# Mutations in a nanobody designed against IscA

The target is the Fe-S cluster assembly iron-binding protein IscA from Nocardioides: MLALTDNATEIVNKLTEEVPGISALRIATEPDGESLSVSPAEAAAPDDVVLEQDGATIYVDQPASEFLSDKILDGGVDEEGNIQFALGQQA

The starting nanobody, numbered sequentially along its chain, is: QVQLVESGGGVVQAGGSLRLSCAASGSISNIARMAWYRQAPGNVRRLVAAINVGDGATNYEDSVRGRFTISRDNAENTVSLQMNSLKPEDTAIYYCNVKKRIGPGGIYLDSWGQGTQVTVSS

The site spans two target strands, L36–P40 and N82–L87, with loop residues E30, E34 and S35 and helical residues L15 and E18. The binder's CDR3, which includes positions 99–110, forms backbone hydrogen bonds with both strands.

All structures and changes in binding are computed, not measured. Each mutant is compared with the parent sequence, the best design so far, and its mutations are dropped unless stated otherwise.

## I107F and L109I

Binder I107 rests against target L87, and binder L109 against target V38. Incorporating I107F and L109I is predicted to reduce affinity. The mutant cannot be placed reliably, leaving it unclear whether the aromatic ring or the shifted branch point is responsible.

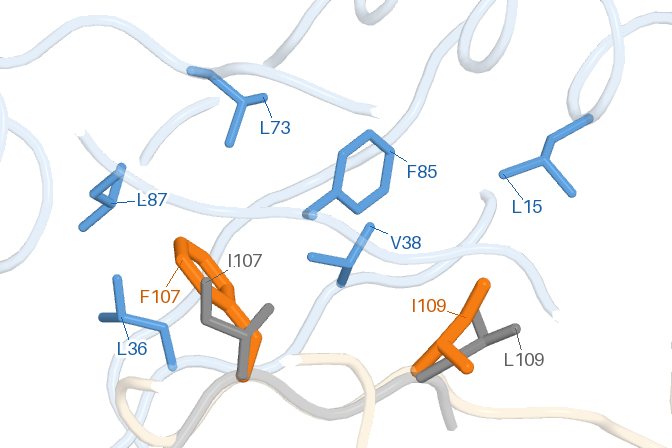
I107F and L109I near target V38 and L87, with old side chains gray, new ones orange and target residues blue. Each close-up shows one of several predicted models, with close polar atoms joined by dashes; the text goes by what most predictions agree on, which may be fewer bonds.

## R101S and I107Y

Binder R101 grazes target Q84, while I107 contacts target L87. After R101S and I107Y, the binder is predicted to bind more loosely. No dependable pose emerges to distinguish the effect of the lost charge from that of the added phenol.

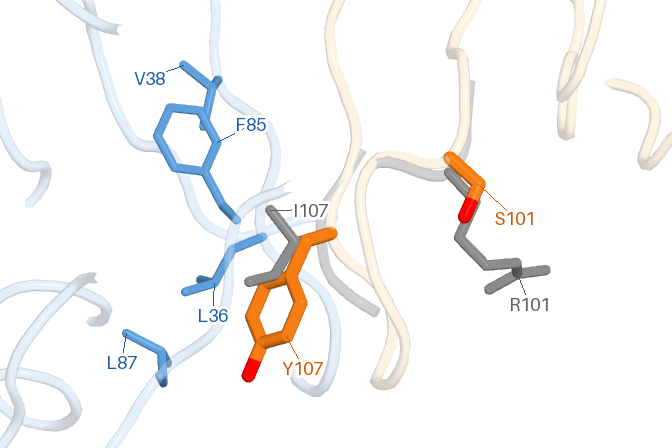
R101S and I107Y, with target L36, V38, F85 and L87.

## G103E and D110E

Binder G103 lightly contacts target Q84 and F85. Binder D110 hydrogen-bonds to target S39 and the V38 backbone, close to the like-charged E30. The mutant carrying G103E and D110E shows essentially no change in predicted affinity.

E103 lies against target F85, A86 and L87, and I107 reaches target L36. E110 keeps the backbone bond and avoids target E30, but loses the S39 hydrogen bond. These gains and losses may cancel.

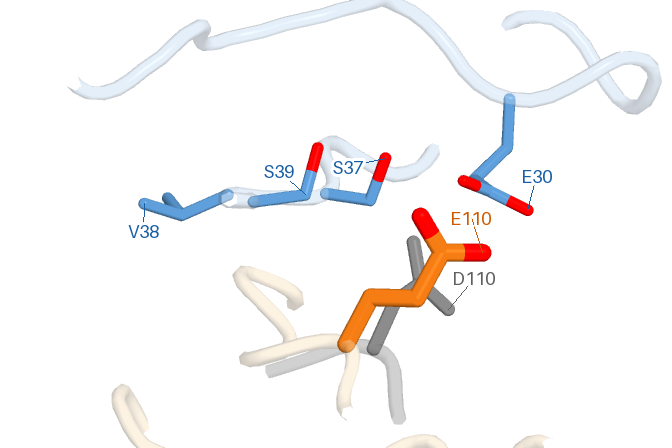
D110E, with target E30, S37, V38 and S39.

## P104Y and I107W

Binder P104 brushes target F85, and I107 contacts target L87. The computed verdict on P104Y with I107W is roughly neutral for binding.

Y104 finds no lasting contact, whereas W107 reaches target I27, L36, V38, L73 and L87, so a large ring can fit here. Binder G103 gains a hydrogen bond to target Q84, but the S27 bond to target N82 and the I102 bond to target F85 disappear, perhaps offsetting the hydrophobic gain.

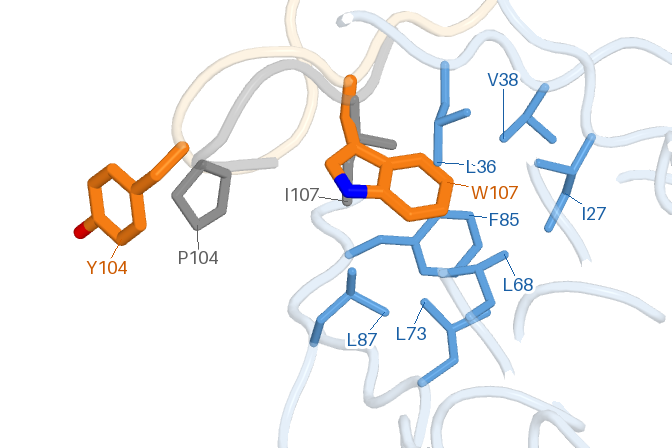
P104Y and I107W, with target I27, L36, V38, L73 and L87.

## I102P and G103A

Binder I102 lies against target F85 and pairs with its backbone, while G103 skims target Q84 and F85. Where I102P and G103A are made, predicted affinity slips. The pose is uncertain. Proline lacks an amide hydrogen and may disrupt the pairing, although alanine could also restrict the loop.

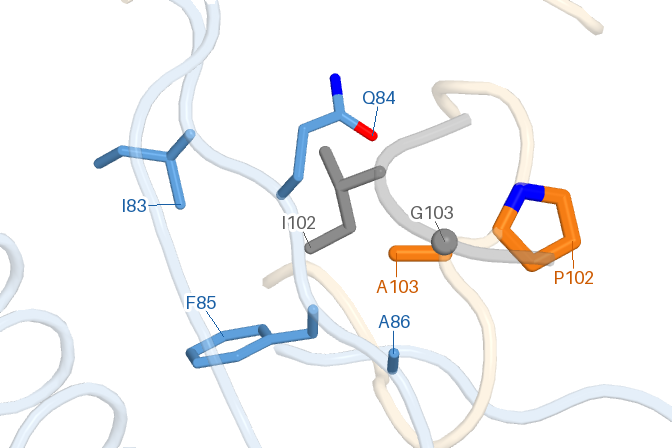
I102P and G103A overlaid on the parent's pose, with target I83, Q84, F85 and A86.

## G106Y and D110F

Binder G106 pairs with the target L36 backbone, and D110 bonds to target V38 and S39. G106Y and D110F are predicted to make a much poorer binder. No convincing complex forms in the model. The rings may crowd the strand pairing, and phenylalanine has no side-chain group to hydrogen-bond with target S39.

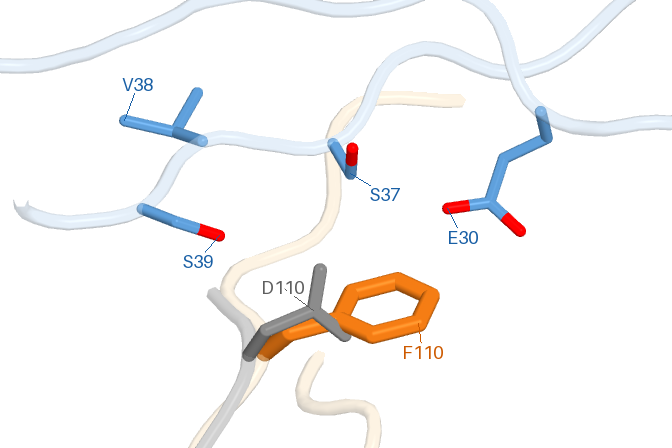
D110F, with target E30, S37, V38 and S39.

## N30H and D110R

Binder N30, in CDR1, lies at the fringe of target N82 and Q84, while D110 bonds to target S39 near E30. Incorporating N30H and D110R is expected to reduce affinity. The binder's position is unresolved, so there is no evidence for the salt bridge that arginine might offer target E30.

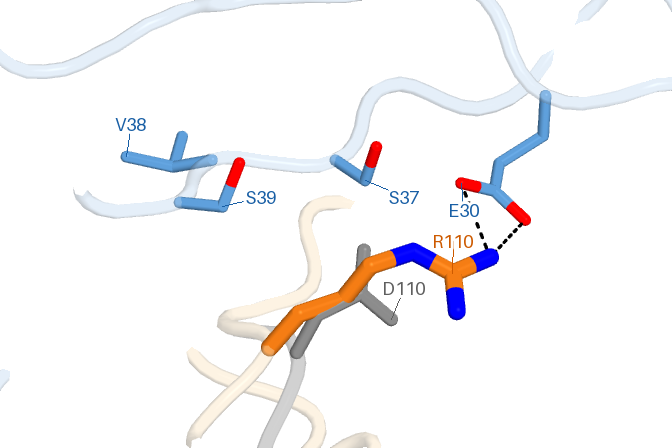
D110R, with target E30, S37, V38 and S39.

## G105N and G106P

Binder G105 makes glancing contact with target E34, and G106 pairs with target L36. After G105N and G106P, the binder is predicted to bind tighter, and this mutant becomes the parent sequence.

N105 rests against target L87 and hydrogen-bonds to its backbone. P106 keeps the L36 pairing and adds contact with target S35, while G103 gains a bond to target Q84. Replacing both glycines may also stiffen the loop in its bound shape, lowering the cost of ordering it.

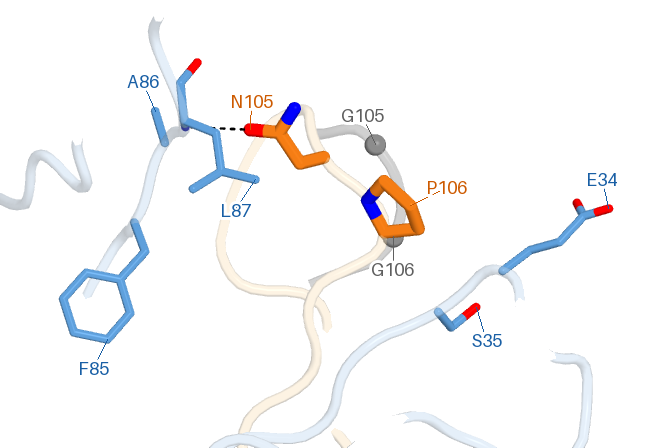
G105N and G106P, with target E34, S35, F85, A86 and L87.

## S27I and L109I

In the new parent, binder S27 only grazes target N82, and L109 sits against target L15 and V38. The mutant carrying S27I and L109I shows a large predicted loss of affinity and no reliable pose. Both mutants containing L109I lose ground, hinting that branching near the backbone fits poorly here, though the mutation is never isolated.

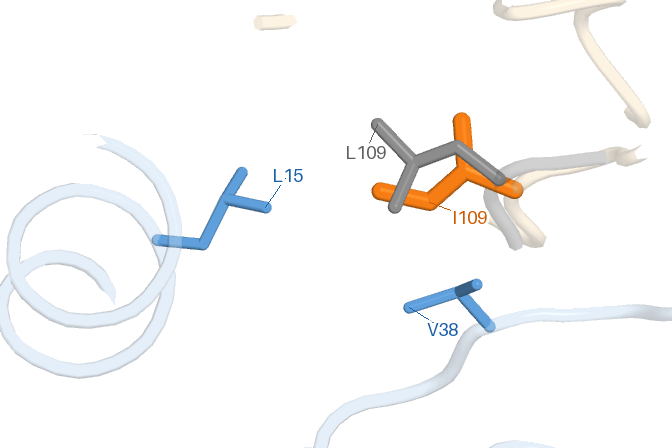
L109I, with target L15 and V38.

## S29L and P106Y

Binder S29 hydrogen-bonds to target N82, while P106 contacts target S35 and pairs with L36. S29L with P106Y is computed to be strongly destabilizing for binding. The pose is undetermined. Leucine removes the serine hydroxyl, and tyrosine at 106 again accompanies a large loss, suggesting a poor fit in this turn.

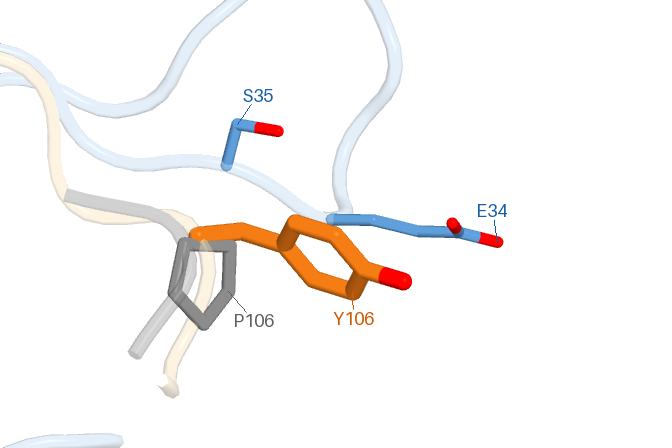
P106Y, with target E34 and S35.

## P104V and Y108I

Binder P104 contacts target A86. Binder Y108 lies against target S35 and pairs with the L36 and V38 backbone. Where P104V and Y108I are made, predicted affinity falls sharply. No trustworthy pose remains. Losing proline may loosen the turn, and isoleucine may not replace the tyrosine's flat contact surface.

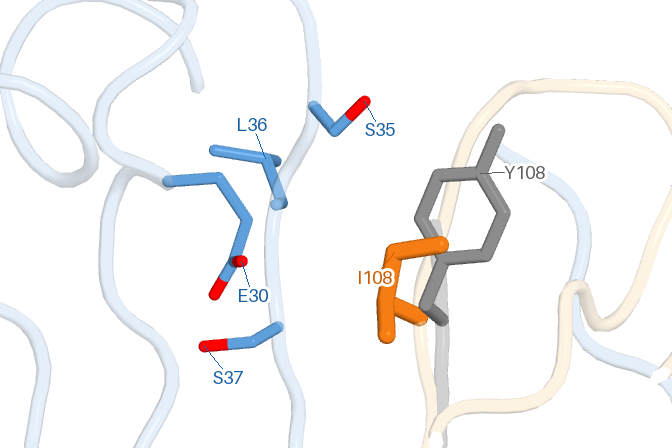
Y108I, with target E30, S35, L36 and S37.

## L109M and D110G

Binder L109 contacts target L15 and V38, and D110 bonds to target V38 and S39. L109M and D110G yield a poorer binder in the prediction.

M109 only skims target L15 and V38, and G110 loses the hydrogen bonds. Two more flexible residues probably hold this end of the strand less firmly.

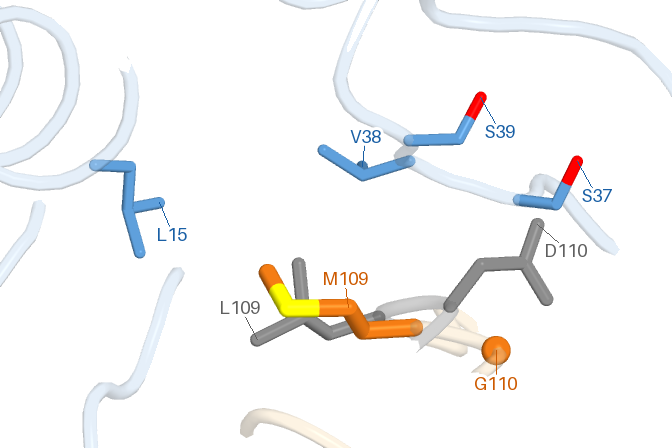
L109M and D110G, with target L15, S37, V38 and S39.

## I102L and Y108E

Binder I102 pairs with target F85, and Y108 with target L36 and V38. Incorporating I102L and Y108E is predicted to reduce affinity greatly.

The binder adopts a different pose. L102 now pairs with target L36 and contacts I27, L73 and F85–L87, while E108 is left brushing target I83 and Q84. The new hydrophobic contacts apparently cannot make up for the original strand pairing.

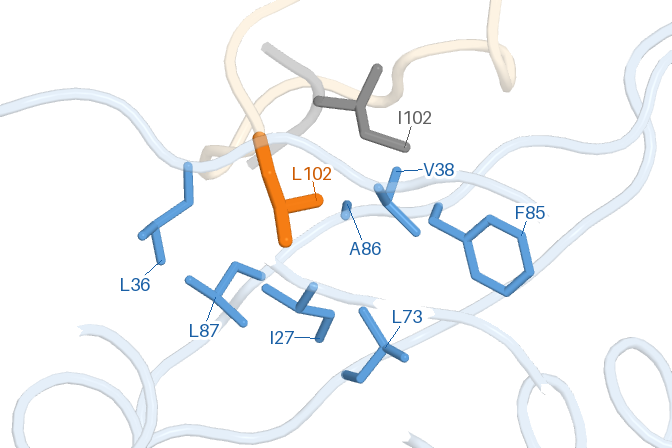
I102L, with the parent overlaid on the new pose, beside target I27, L36, L73, F85 and L87.

## N105T and D110E

Binder N105 bonds to the target L87 backbone, and D110 to target V38 and S39. After N105T and D110E, the binder is expected to bind more loosely.

T105 still contacts target L87 but loses the hydrogen bond, and P104 leaves target A86. E110 keeps its bonds but lies near the like-charged target E30, against which binder K99 now rests. Since D110E also occurs in a neutral mutant, N105T is the likelier cause, though repulsion may contribute.

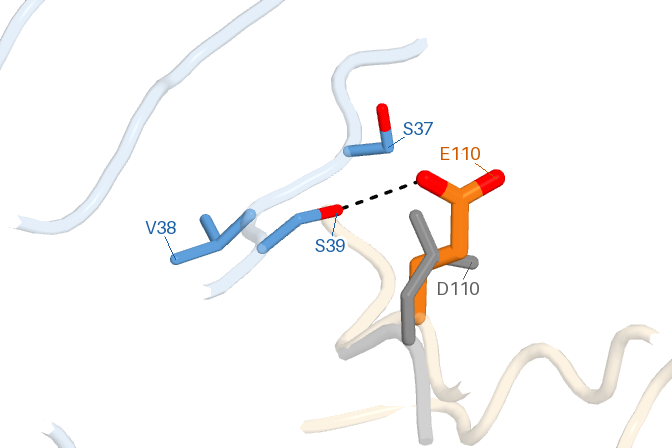
D110E, with target S37, V38 and S39.

## N52R and N105D

Binder N52, in CDR2, has no lasting target contact, while N105 bonds to target L87. The mutant carrying N52R and N105D shows about the same predicted affinity as the parent sequence.

R52 stays clear of the target, and D105 keeps the L87 contact and hydrogen bond. Aspartate shares asparagine's shape and can also accept a hydrogen bond, which may matter more here than charge.

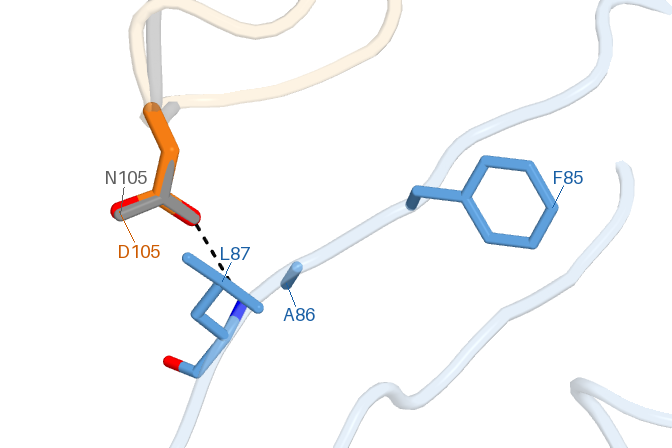
N105D, with target F85, A86 and L87.

## I28T and I102V

Binder I28, in CDR1, makes no sustained contact, while I102 rests against and pairs with target F85. I28T with I102V is predicted to stabilize binding, and this mutant becomes the parent sequence.

T28 stays off the target, and V102 keeps the same interactions with target F85. The contacts do not explain the gain, and neither mutation can be credited alone.

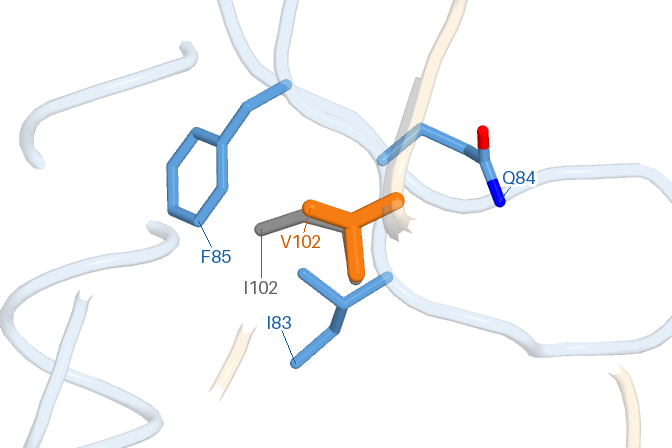
I102V, with target I83, Q84 and F85.

## S27A and P106G

Binder S27 hydrogen-bonds to target N82 in this parent, and P106 contacts target S35 and L36. Where S27A and P106G are made, predicted affinity slips.

A27 loses its hydrogen bond. G106 keeps the L36 pairing but loses the target S35 contact. Although V102 gains contact with target I83, G103 loses its bond to target Q84 and P104 leaves target A86. This is consistent with proline organizing the turn, though the missing serine hydroxyl may also matter.

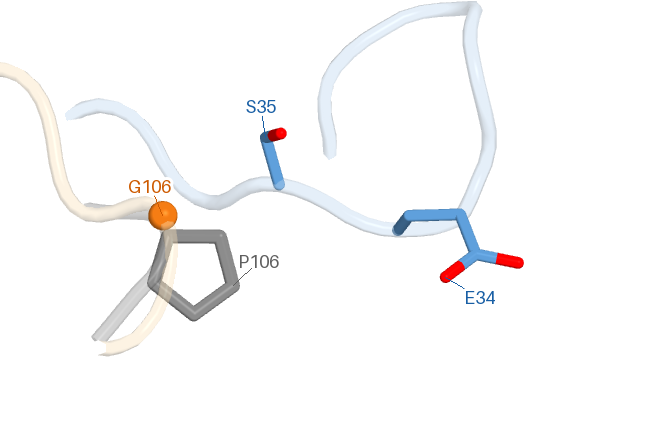
P106G, with target E34 and S35.

## The resulting design

The best design carries I28T, I102V, G105N and G106P: QVQLVESGGGVVQAGGSLRLSCAASGSTSNIARMAWYRQAPGNVRRLVAAINVGDGATNYEDSVRGRFTISRDNAENTVSLQMNSLKPEDTAIYYCNVKKRVGPNPIYLDSWGQGTQVTVSS

It is predicted to bind far better than the starting nanobody, with moderate confidence in the modelled interface.

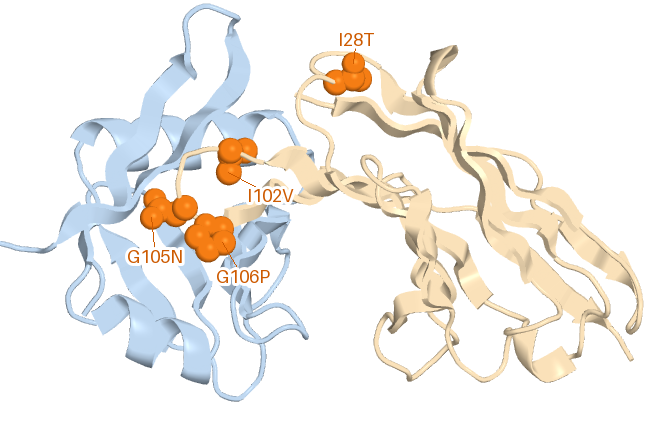
The final complex, with the target pale blue, the binder pale orange and the mutated side chains as orange spheres.

## What IscA asks of a binder

The predictions favor a CDR3 that pairs with both target strands: binder 102 with target F85, and binder 106, 108 and 110 with target L36 and V38. They favor valine or isoleucine at 102, asparagine or aspartate at 105 to bond with the target L87 backbone, and proline at 106.

Binder I107 covers target L87, with tryptophan also tolerated alongside P104Y. The best design keeps Y108 against target S35, L109 against target L15 and V38, and D110 bonded to target S39. Binder K99 forms a salt bridge with target E30, and S27 and S29 supply small polar side chains for target N82.

The predictions disfavor proline at 102, tyrosine at 106, replacing Y108 or L109, and phenylalanine, arginine or glycine at 110. Because every mutant combines two mutations, these preferences are inferences. Overall, added hydrophobic contact is not enough in these models, which favor keeping the backbone pairing intact.